An antibody at this site on the DUF1653 domain-containing protein from Pseudomonadaceae faced a mixed chemical problem. Charged side chains lay beside hydrophobic ones across helix, strand and loop, and any polar group that lost its water would need a new partner.

The target sequence: MTTLTELAQHIAQLYPLRDKRVGKRYRVVGELAGMTELEELSGEPRYIRTLALRDRQHWDFMQPMS

The starting antibody Fv: VH: EVQLVQSGAEVKKPGESLKISCKGSGYSSTFYWMGWVRQMPGKGLEWMGDIFMYLPVAYYSEKFKVQVTISADKSISTAYLQWSSLKASDTAMYYCARESGSRTSALDYWGQGTLVTVSS VL: DIVMTQTPLSLSVTPGQPASISCRSSQSLVDSDGDNYLHWYLQKPGQSPQLLIYEASKRFEGVPDRFSGSGSGTDFTLKISRVEAEDVGVYYCMQSFTDPLTFGQGTKVEIK

Here is the predicted structure of the unmutated complex.
Amino acid sequence: MTTLTELAQHIAQLYPLRDKRVGKRYRVVGELAGMTELEELSGEPRYIRTLALRDRQHWDFMQPMS
Amino acid sequence: EVQLVQSGAEVKKPGESLKISCKGSGYSSTFYWMGWVRQMPGKGLEWMGDIFMYLPVAYYSEKFKVQVTISADKSISTAYLQWSSLKASDTAMYYCARESGSRTSALDYWGQGTLVTVSS
Amino acid sequence: DIVMTQTPLSLSVTPGQPASISCRSSQSLVDSDGDNYLHWYLQKPGQSPQLLIYEASKRFEGVPDRFSGSGSGTDFTLKISRVEAEDVGVYYCMQSFTDPLTFGQGTKVEIK
Repeated sequence: MTTLTELAQHIAQLYPLRDKRVGKRYRVVGELAGMTELEELSGEPRYIRTLALRDRQHWDFMQPMS
Repeated sequence: EVQLVQSGAEVKKPGESLKISCKGSGYSSTFYWMGWVRQMPGKGLEWMGDIFMYLPVAYYSEKFKVQVTISADKSISTAYLQWSSLKASDTAMYYCARESGSRTSALDYWGQGTLVTVSS
Repeated sequence: DIVMTQTPLSLSVTPGQPASISCRSSQSLVDSDGDNYLHWYLQKPGQSPQLLIYEASKRFEGVPDRFSGSGSGTDFTLKISRVEAEDVGVYYCMQSFTDPLTFGQGTKVEIK
């Protein structure tokens, strides 16, 4: 693997949630009262309704290979 | 290898409670949805709902919303399906199945099934 | 709810001959990227369902190449080029386009 490929794999492991419409990656920080806090690689927060995670056409849930 | 191992068969009477389990192994992450599928004797497959193991948060098919509770213990990669008061009509085979994390969420790996028999 | 309709409901096949199963959805299963949210499963006698084909046409790992899927939108087909004894069981299509996930009623395949 190249150095760029290794970095991309590391980022995907740390930020496994992908917004399919804009290509940005997030990690799930937490959930409270039906709202889920996401964090972008930049550190910027994003808040979505927890049930919005059900939109399979919007979100990819990356699973690391064992 | 990916494996989903369910708890054993149950024979119950109407009105009793029950909690069955599905333990995942062969992968290291809880960043996935685990579904529950019912198959009544001689019938087809019905999706009951699922749970995002990481939070966790459960979602229910409207048909099953008030009939069952879906929960998880992510520290042991285990999902649960439970009834507070069983009915004879709950007699069925119950499968857990993992939703693929890829774009279209196929049910890629299935447990062996838990047969639940409810009779007086 | 998206209704999934399979035809035929039962199929008796001579070993070595082809088989074809149709699945129709009550609304389109293709998204704006062209991905079809349609999957095929086989439940062999006494076993849990197993994934055969995902996204209409992609074979899951370990699935023999005699199984193929085609179609887009609302009409989908599963083909078995040469049916073997181990292919006996009930075949289901399933959509994951919208909640709730729904299955077709199943197609029972038997050896003649």

All structures and outcomes here were predicted computationally, and none was tested by experiment. Numbering runs sequentially along each chain. Antibody residues are marked heavy or light, and unmarked residues belong to the target. The baseline is the best design at each point.

## Variant 1

Heavy tyrosine 54 to valine was paired with light aspartate 99 to tryptophan. The tyrosine had rested on Val28, and the aspartate had formed salt bridges with Arg54 and Arg56. Predicted affinity fell sharply. Valine found no steady contact and tryptophan merely lay against Arg54, so lost packing and lost charge pairing could both have contributed.

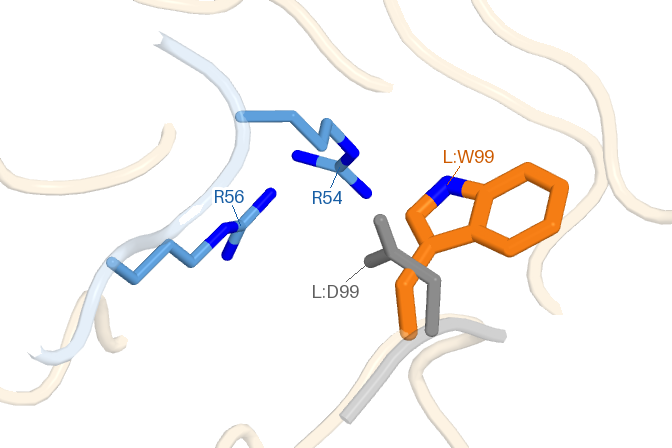
Light aspartate 99 to tryptophan near Arg54 and Arg56, with the old side chain gray, the new one orange and target residues blue. The close-ups each come from a single predicted structure, whose polar contacts are dashed; a bond that most other predictions lack is treated as absent in the text.

## Variant 2

Heavy tyrosine 59 to phenylalanine removed the hydroxyl from a ring touching Arg54. The model suggested higher affinity, and this became the baseline. Phenylalanine reached Thr50 and Leu51 as well, while heavy Leu55 gained Val28 and Gly30. The less polar ring probably sat more comfortably against the helix.

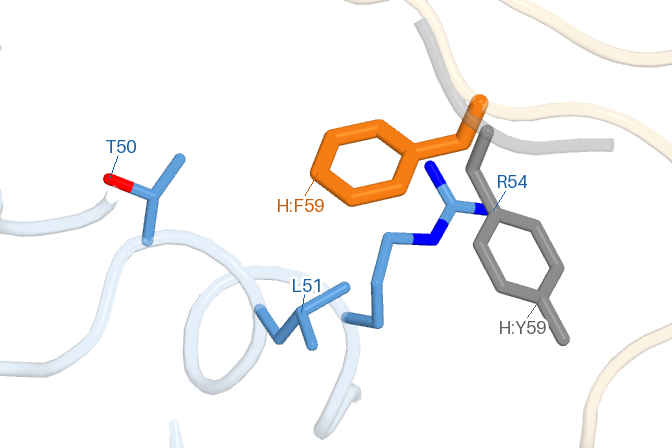
Heavy tyrosine 59 to phenylalanine, with Thr50, Leu51 and Arg54.

## Variant 3

Heavy phenylalanine 59 to leucine replaced that ring, and light phenylalanine 97 to methionine replaced one lying on Gln57. The pair was a large predicted loss for binding. Leucine missed Thr50, and the backbone hydrogen bond from light 97 to Gln57 disappeared. Either ring may have provided a shape that its replacement could not.

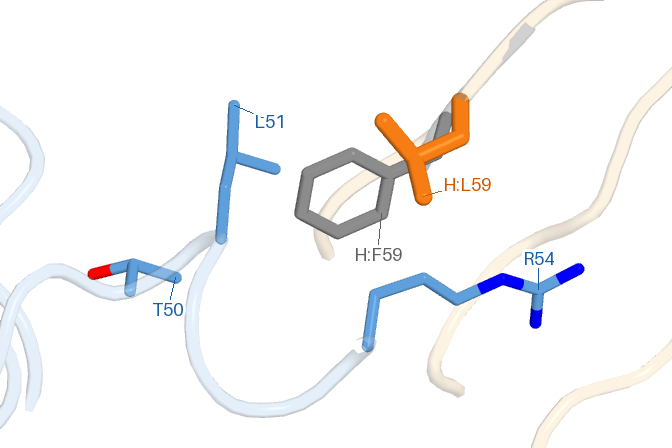
Heavy phenylalanine 59 to leucine, with Thr50, Leu51 and Arg54.

## Variant 4

Heavy threonine 30 to asparagine accompanied heavy glycine 101 to arginine. The threonine had no steady contact, and the glycine had grazed Asp60 through Gln63. The computed verdict was an improved binder, and both were kept. Arginine hydrogen-bonded to the Leu53 backbone and engaged Phe61 through packing and a main-chain bond, apparently outweighing repulsion from Arg54 and Arg56. Asparagine made no steady contact, though the substitutions were not tested separately.

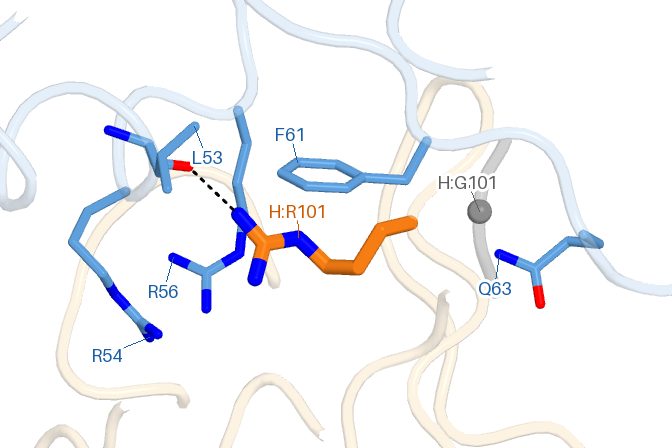
Heavy glycine 101 to arginine, with Leu53, Arg54, Arg56, Phe61 and Gln63.

## Variant 5

Heavy glutamate 99 to isoleucine and heavy serine 105 to glycine replaced, respectively, a salt-bridge partner and a hydrogen-bond partner of Arg56. Predicted affinity rose, and both entered the baseline. Neither new residue made much contact, but heavy Arg101 gained a bond to the Asp55 backbone while losing its bond to Phe61, and the light Ser96 backbone bonded to Arg56. The benefit may have come from letting neighbors resettle.

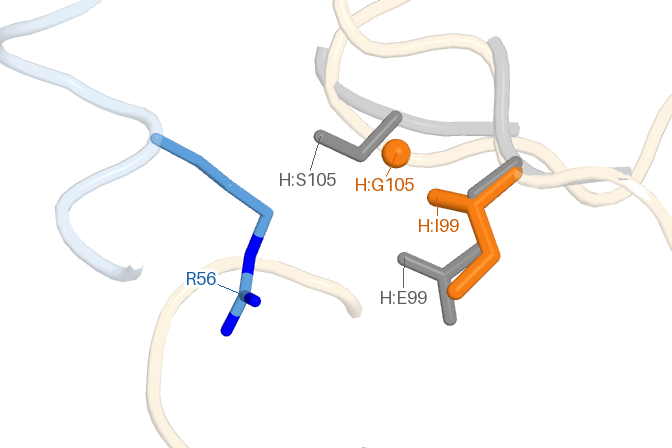
Heavy glutamate 99 to isoleucine and heavy serine 105 to glycine, with Arg56.

## Variant 6

Heavy arginine 101 to histidine came with heavy serine 102 to valine. The arginine had bonded to the backbones of Leu53, Asp55 and Trp59, whereas the serine had only brushed the target. The model put affinity far lower. Histidine still lay against Arg56 and Phe61, and valine met Met62, but those bonds were gone, plausibly because histidine lacked arginine's reach and multiple donors.

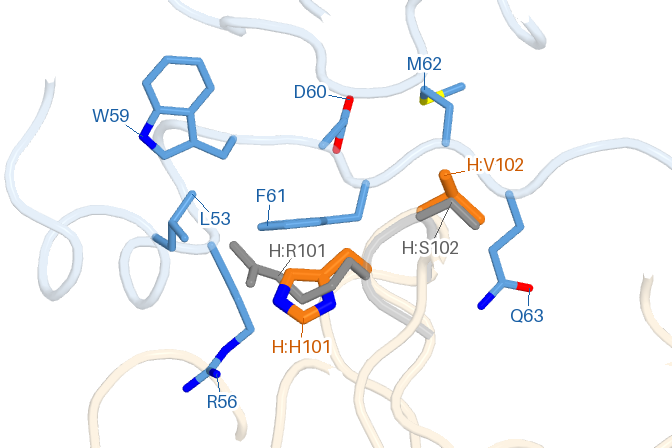
Heavy arginine 101 to histidine and heavy serine 102 to valine, with Leu53, Arg56 and Trp59 through Gln63.

## Variant 7

Heavy threonine 104 to serine trimmed a residue that skimmed Arg56. It was predicted to be roughly binding-neutral, and the baseline stood. Serine skimmed Arg56 too, suggesting that the methyl group did little.

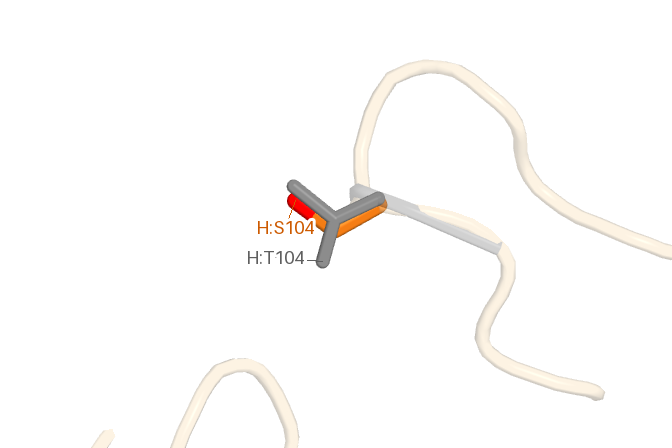
Heavy threonine 104 to serine, with no target residue near enough to draw.

## Variant 8

Heavy phenylalanine 31 to leucine was combined with light serine 96 to threonine. The ring had nestled among Pro16, Leu17, Val28 and Phe61, and the serine backbone had bonded to Arg56. The computed verdict was a badly impaired binder. Threonine preserved that bond, but leucine retained only Pro16, probably being too small to span the hydrophobic patch.

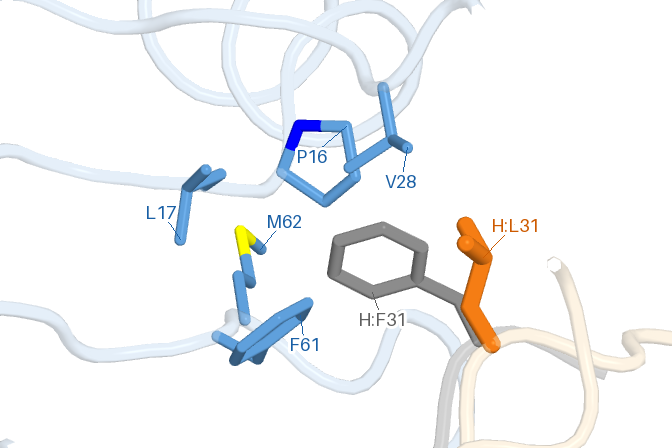
Heavy phenylalanine 31 to leucine, with Pro16, Leu17, Val28, Phe61 and Met62.

## Variant 9

Heavy arginine 98 to threonine and heavy serine 100 to aspartate changed two residues at the fringe of Gln63. Modelled affinity rose, and both were carried forward. Threonine had no steady contact, while aspartate settled against Gln63. New hydrogen bonds joined heavy Tyr27 to Gln63, heavy Ser102 to the Phe61 backbone and light Tyr37 to the Arg56 backbone, suggesting better seating of several loops.

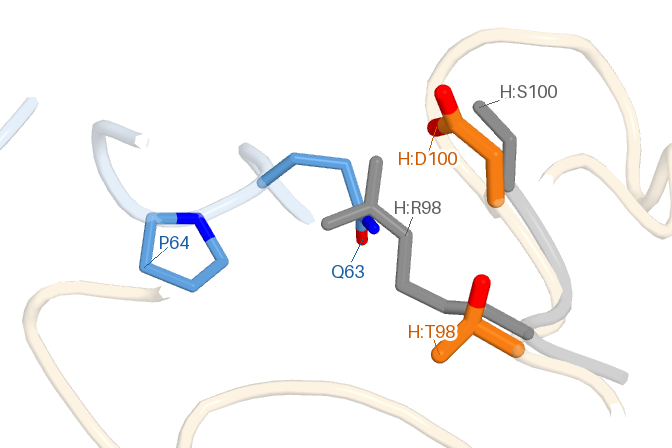
Heavy serine 100 to aspartate and heavy arginine 98 to threonine, with Gln63 and Pro64.

## Variant 10

Heavy aspartate 100 to serine reversed just the substitution against Gln63. The model suggested much lower affinity. Serine touched Pro64 instead, heavy Tyr27 lost Gln63 and Ser66, and heavy Ser28 lost its main-chain bond to Met65. The aspartate thus seemed to help hold the target's tail against the first heavy loop.

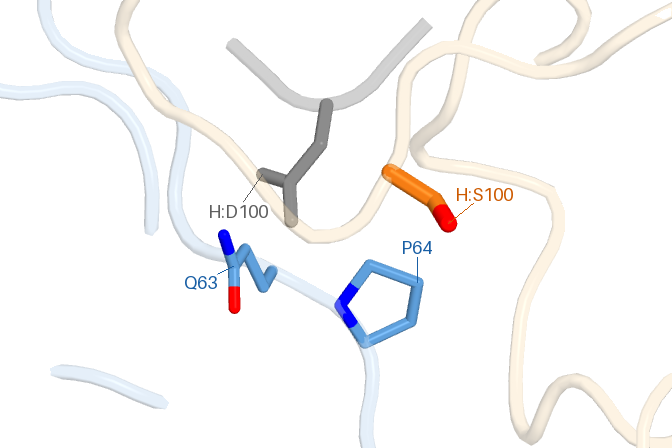
Heavy aspartate 100 to serine, with Gln63 and Pro64.

## Variant 11

Light aspartate 99 to lysine reversed the charge facing Arg54 and Arg56. This was a severe predicted loss for binding. The antibody could no longer be placed reliably, so its contacts were unknown, but trading two salt bridges for repulsion was the likely cause.

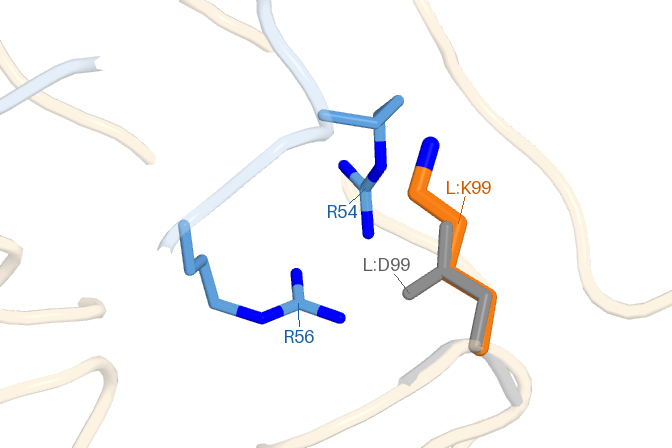
Light aspartate 99 to lysine, laid onto the earlier design's pose, with Arg54 and Arg56.

## Variant 12

Heavy serine 28 to alanine was paired with light serine 96 to glutamate. The serines had hydrogen-bonded to Met65 and Arg56, respectively. The prediction was a much poorer binder. Glutamate formed a salt bridge with Arg56, but alanine touched only Ser66, and heavy Tyr27 let go of the tail. That loosening may have outweighed the new charge pair.

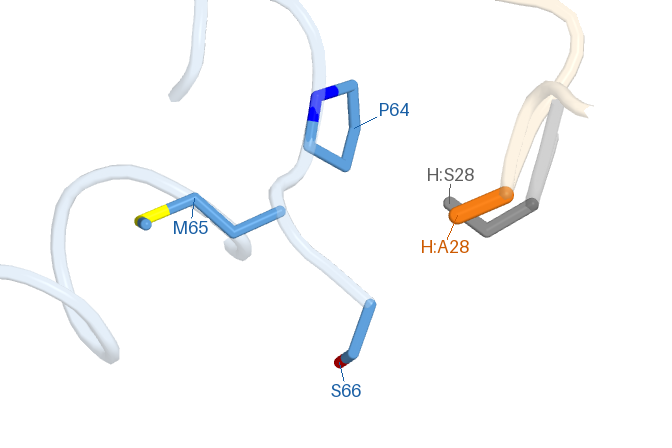
Heavy serine 28 to alanine, with Pro64, Met65 and Ser66.

## Variant 13

Heavy phenylalanine 59 to tyrosine, against Leu51 and Arg54, accompanied heavy aspartate 100 to serine, against Gln63. Predicted affinity fell steeply. Tyrosine bonded to the Thr50 backbone and salt bridges appeared elsewhere, but heavy Ser100 had no steady contact and heavy Tyr27 lost Gln63. Both restored residues had also been disfavored in single comparisons, so both probably contributed.

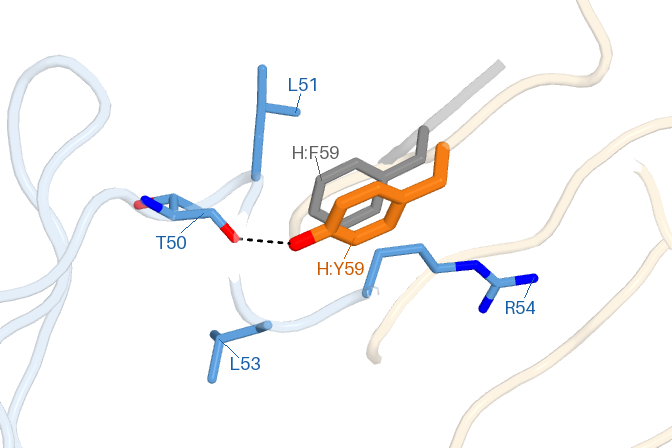
Heavy phenylalanine 59 to tyrosine, with Thr50, Leu51, Leu53 and Arg54.

## Variant 14

Light aspartate 33 to tyrosine and light aspartate 99 to tyrosine replaced one carboxylate grazing Lys20 and another bridging Arg54 and Arg56. The model left affinity far below the baseline. No dependable pose emerged to explain this, although removing negative charge beside basic residues was a plausible reason.

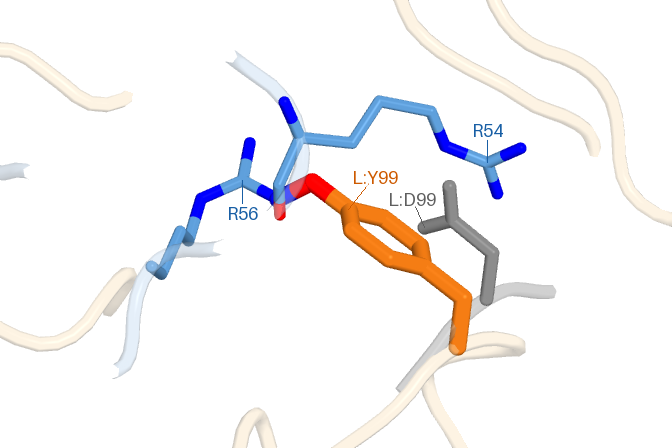
Light aspartate 99 to tyrosine, with Arg54 and Arg56.

## Variant 15

Heavy arginine 101 to tyrosine came with heavy serine 102 to valine. The arginine had held the Leu53, Asp55 and Trp59 backbones, and the serine that of Phe61. The pair was a large computed loss for binding. The antibody adopted a different pose, with tyrosine at Gly34, Arg49 and Leu51 and valine at Ala33, perhaps because the loop had lost its anchorage.

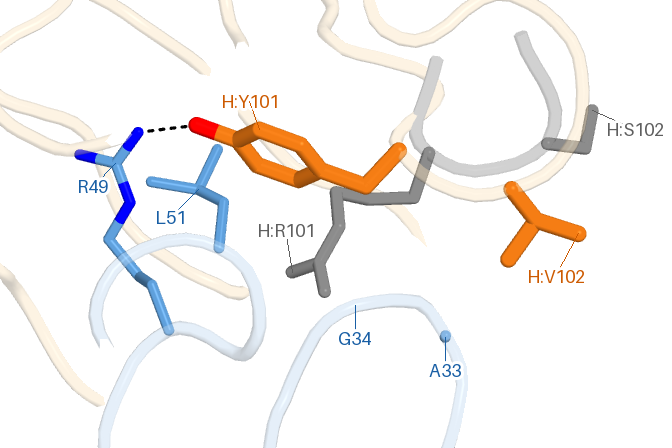
Heavy arginine 101 to tyrosine and heavy serine 102 to valine, with the old binder laid onto the new pose near Ala33, Gly34, Arg49 and Leu51.

## Variant 16

Heavy phenylalanine 59 to tyrosine and heavy arginine 101 to glycine restored the starting residues at the helix contact and the three backbone bonds. The modelled verdict was a greatly impaired binder. Tyrosine again bonded to Thr50, but glycine merely brushed Asp60 and Phe61. Losing the arginine's bonds probably added to the hydroxyl's cost.

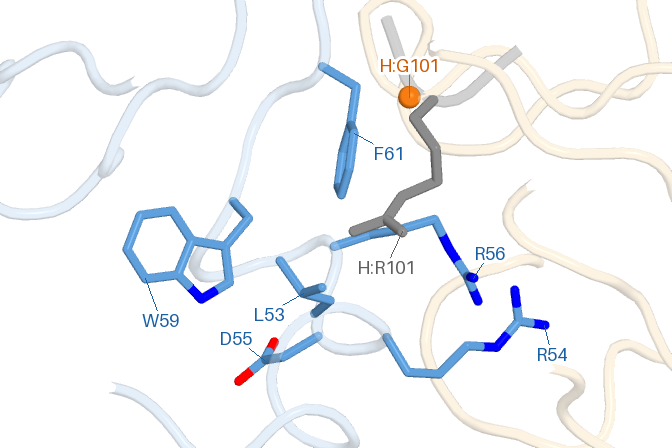
Heavy arginine 101 to glycine, with Leu53 through Arg56, Trp59 and Phe61.

## Variant 17

Heavy tyrosine 27 to histidine was combined with heavy aspartate 100 to threonine. Both old residues had contacted Gln63, and the tyrosine also Pro64 and Ser66. Predicted affinity dropped sharply. Neither replacement made steady contact, the pose shifted and heavy Ser28 released Met65, suggesting that the tail contacts depended on one another.

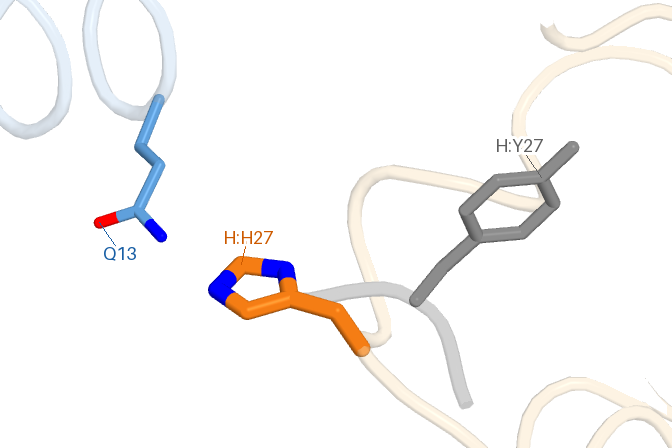
Heavy tyrosine 27 to histidine, with the old binder laid onto the new pose near Gln13.

## What the target wanted

Variant 9 was the best design, with a confidently modelled interface and far better predicted binding than the start. It carried heavy Asn30, Phe59, Thr98, Ile99, Asp100, Arg101 and Gly105, with the light chain unchanged.

Its sequence: VH: EVQLVQSGAEVKKPGESLKISCKGSGYSSNFYWMGWVRQMPGKGLEWMGDIFMYLPVAFYSEKFKVQVTISADKSISTAYLQWSSLKASDTAMYYCATIDRSRTGALDYWGQGTLVTVSS VL: DIVMTQTPLSLSVTPGQPASISCRSSQSLVDSDGDNYLHWYLQKPGQSPQLLIYEASKRFEGVPDRFSGSGSGTDFTLKISRVEAEDVGVYYCMQSFTDPLTFGQGTKVEIK

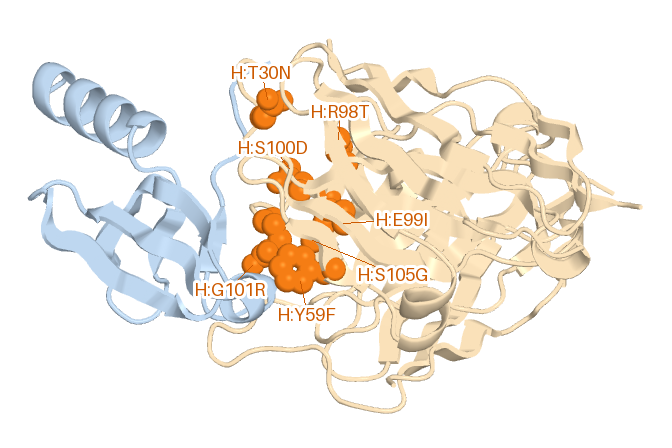
The final complex, with the target pale blue, the binder pale orange and side chains differing from the start as orange spheres.

The predictions favored a carboxylate at light 99 to meet Arg54 and Arg56, and a long hydrogen-bond donor, arginine, at heavy 101 to reach the backbone of Leu53, Asp55 and Trp59. They favored phenylalanine at heavy 59 against the helix and at heavy 31 over Pro16, Val28 and Phe61. The tail from Gln63 to Ser66 was best held by heavy Asp100 together with heavy Tyr27 and heavy Ser28. Among these, single substitutions supported only heavy 59, heavy 100 and light 99; the rest were inferred from pairs.

The changes to avoid, by these predictions, were removing the charge at light 99, shrinking the contacting aromatic rings and giving up hydrogen bonds to the target's backbone. Extra salt bridges did not compensate when those contacts were lost.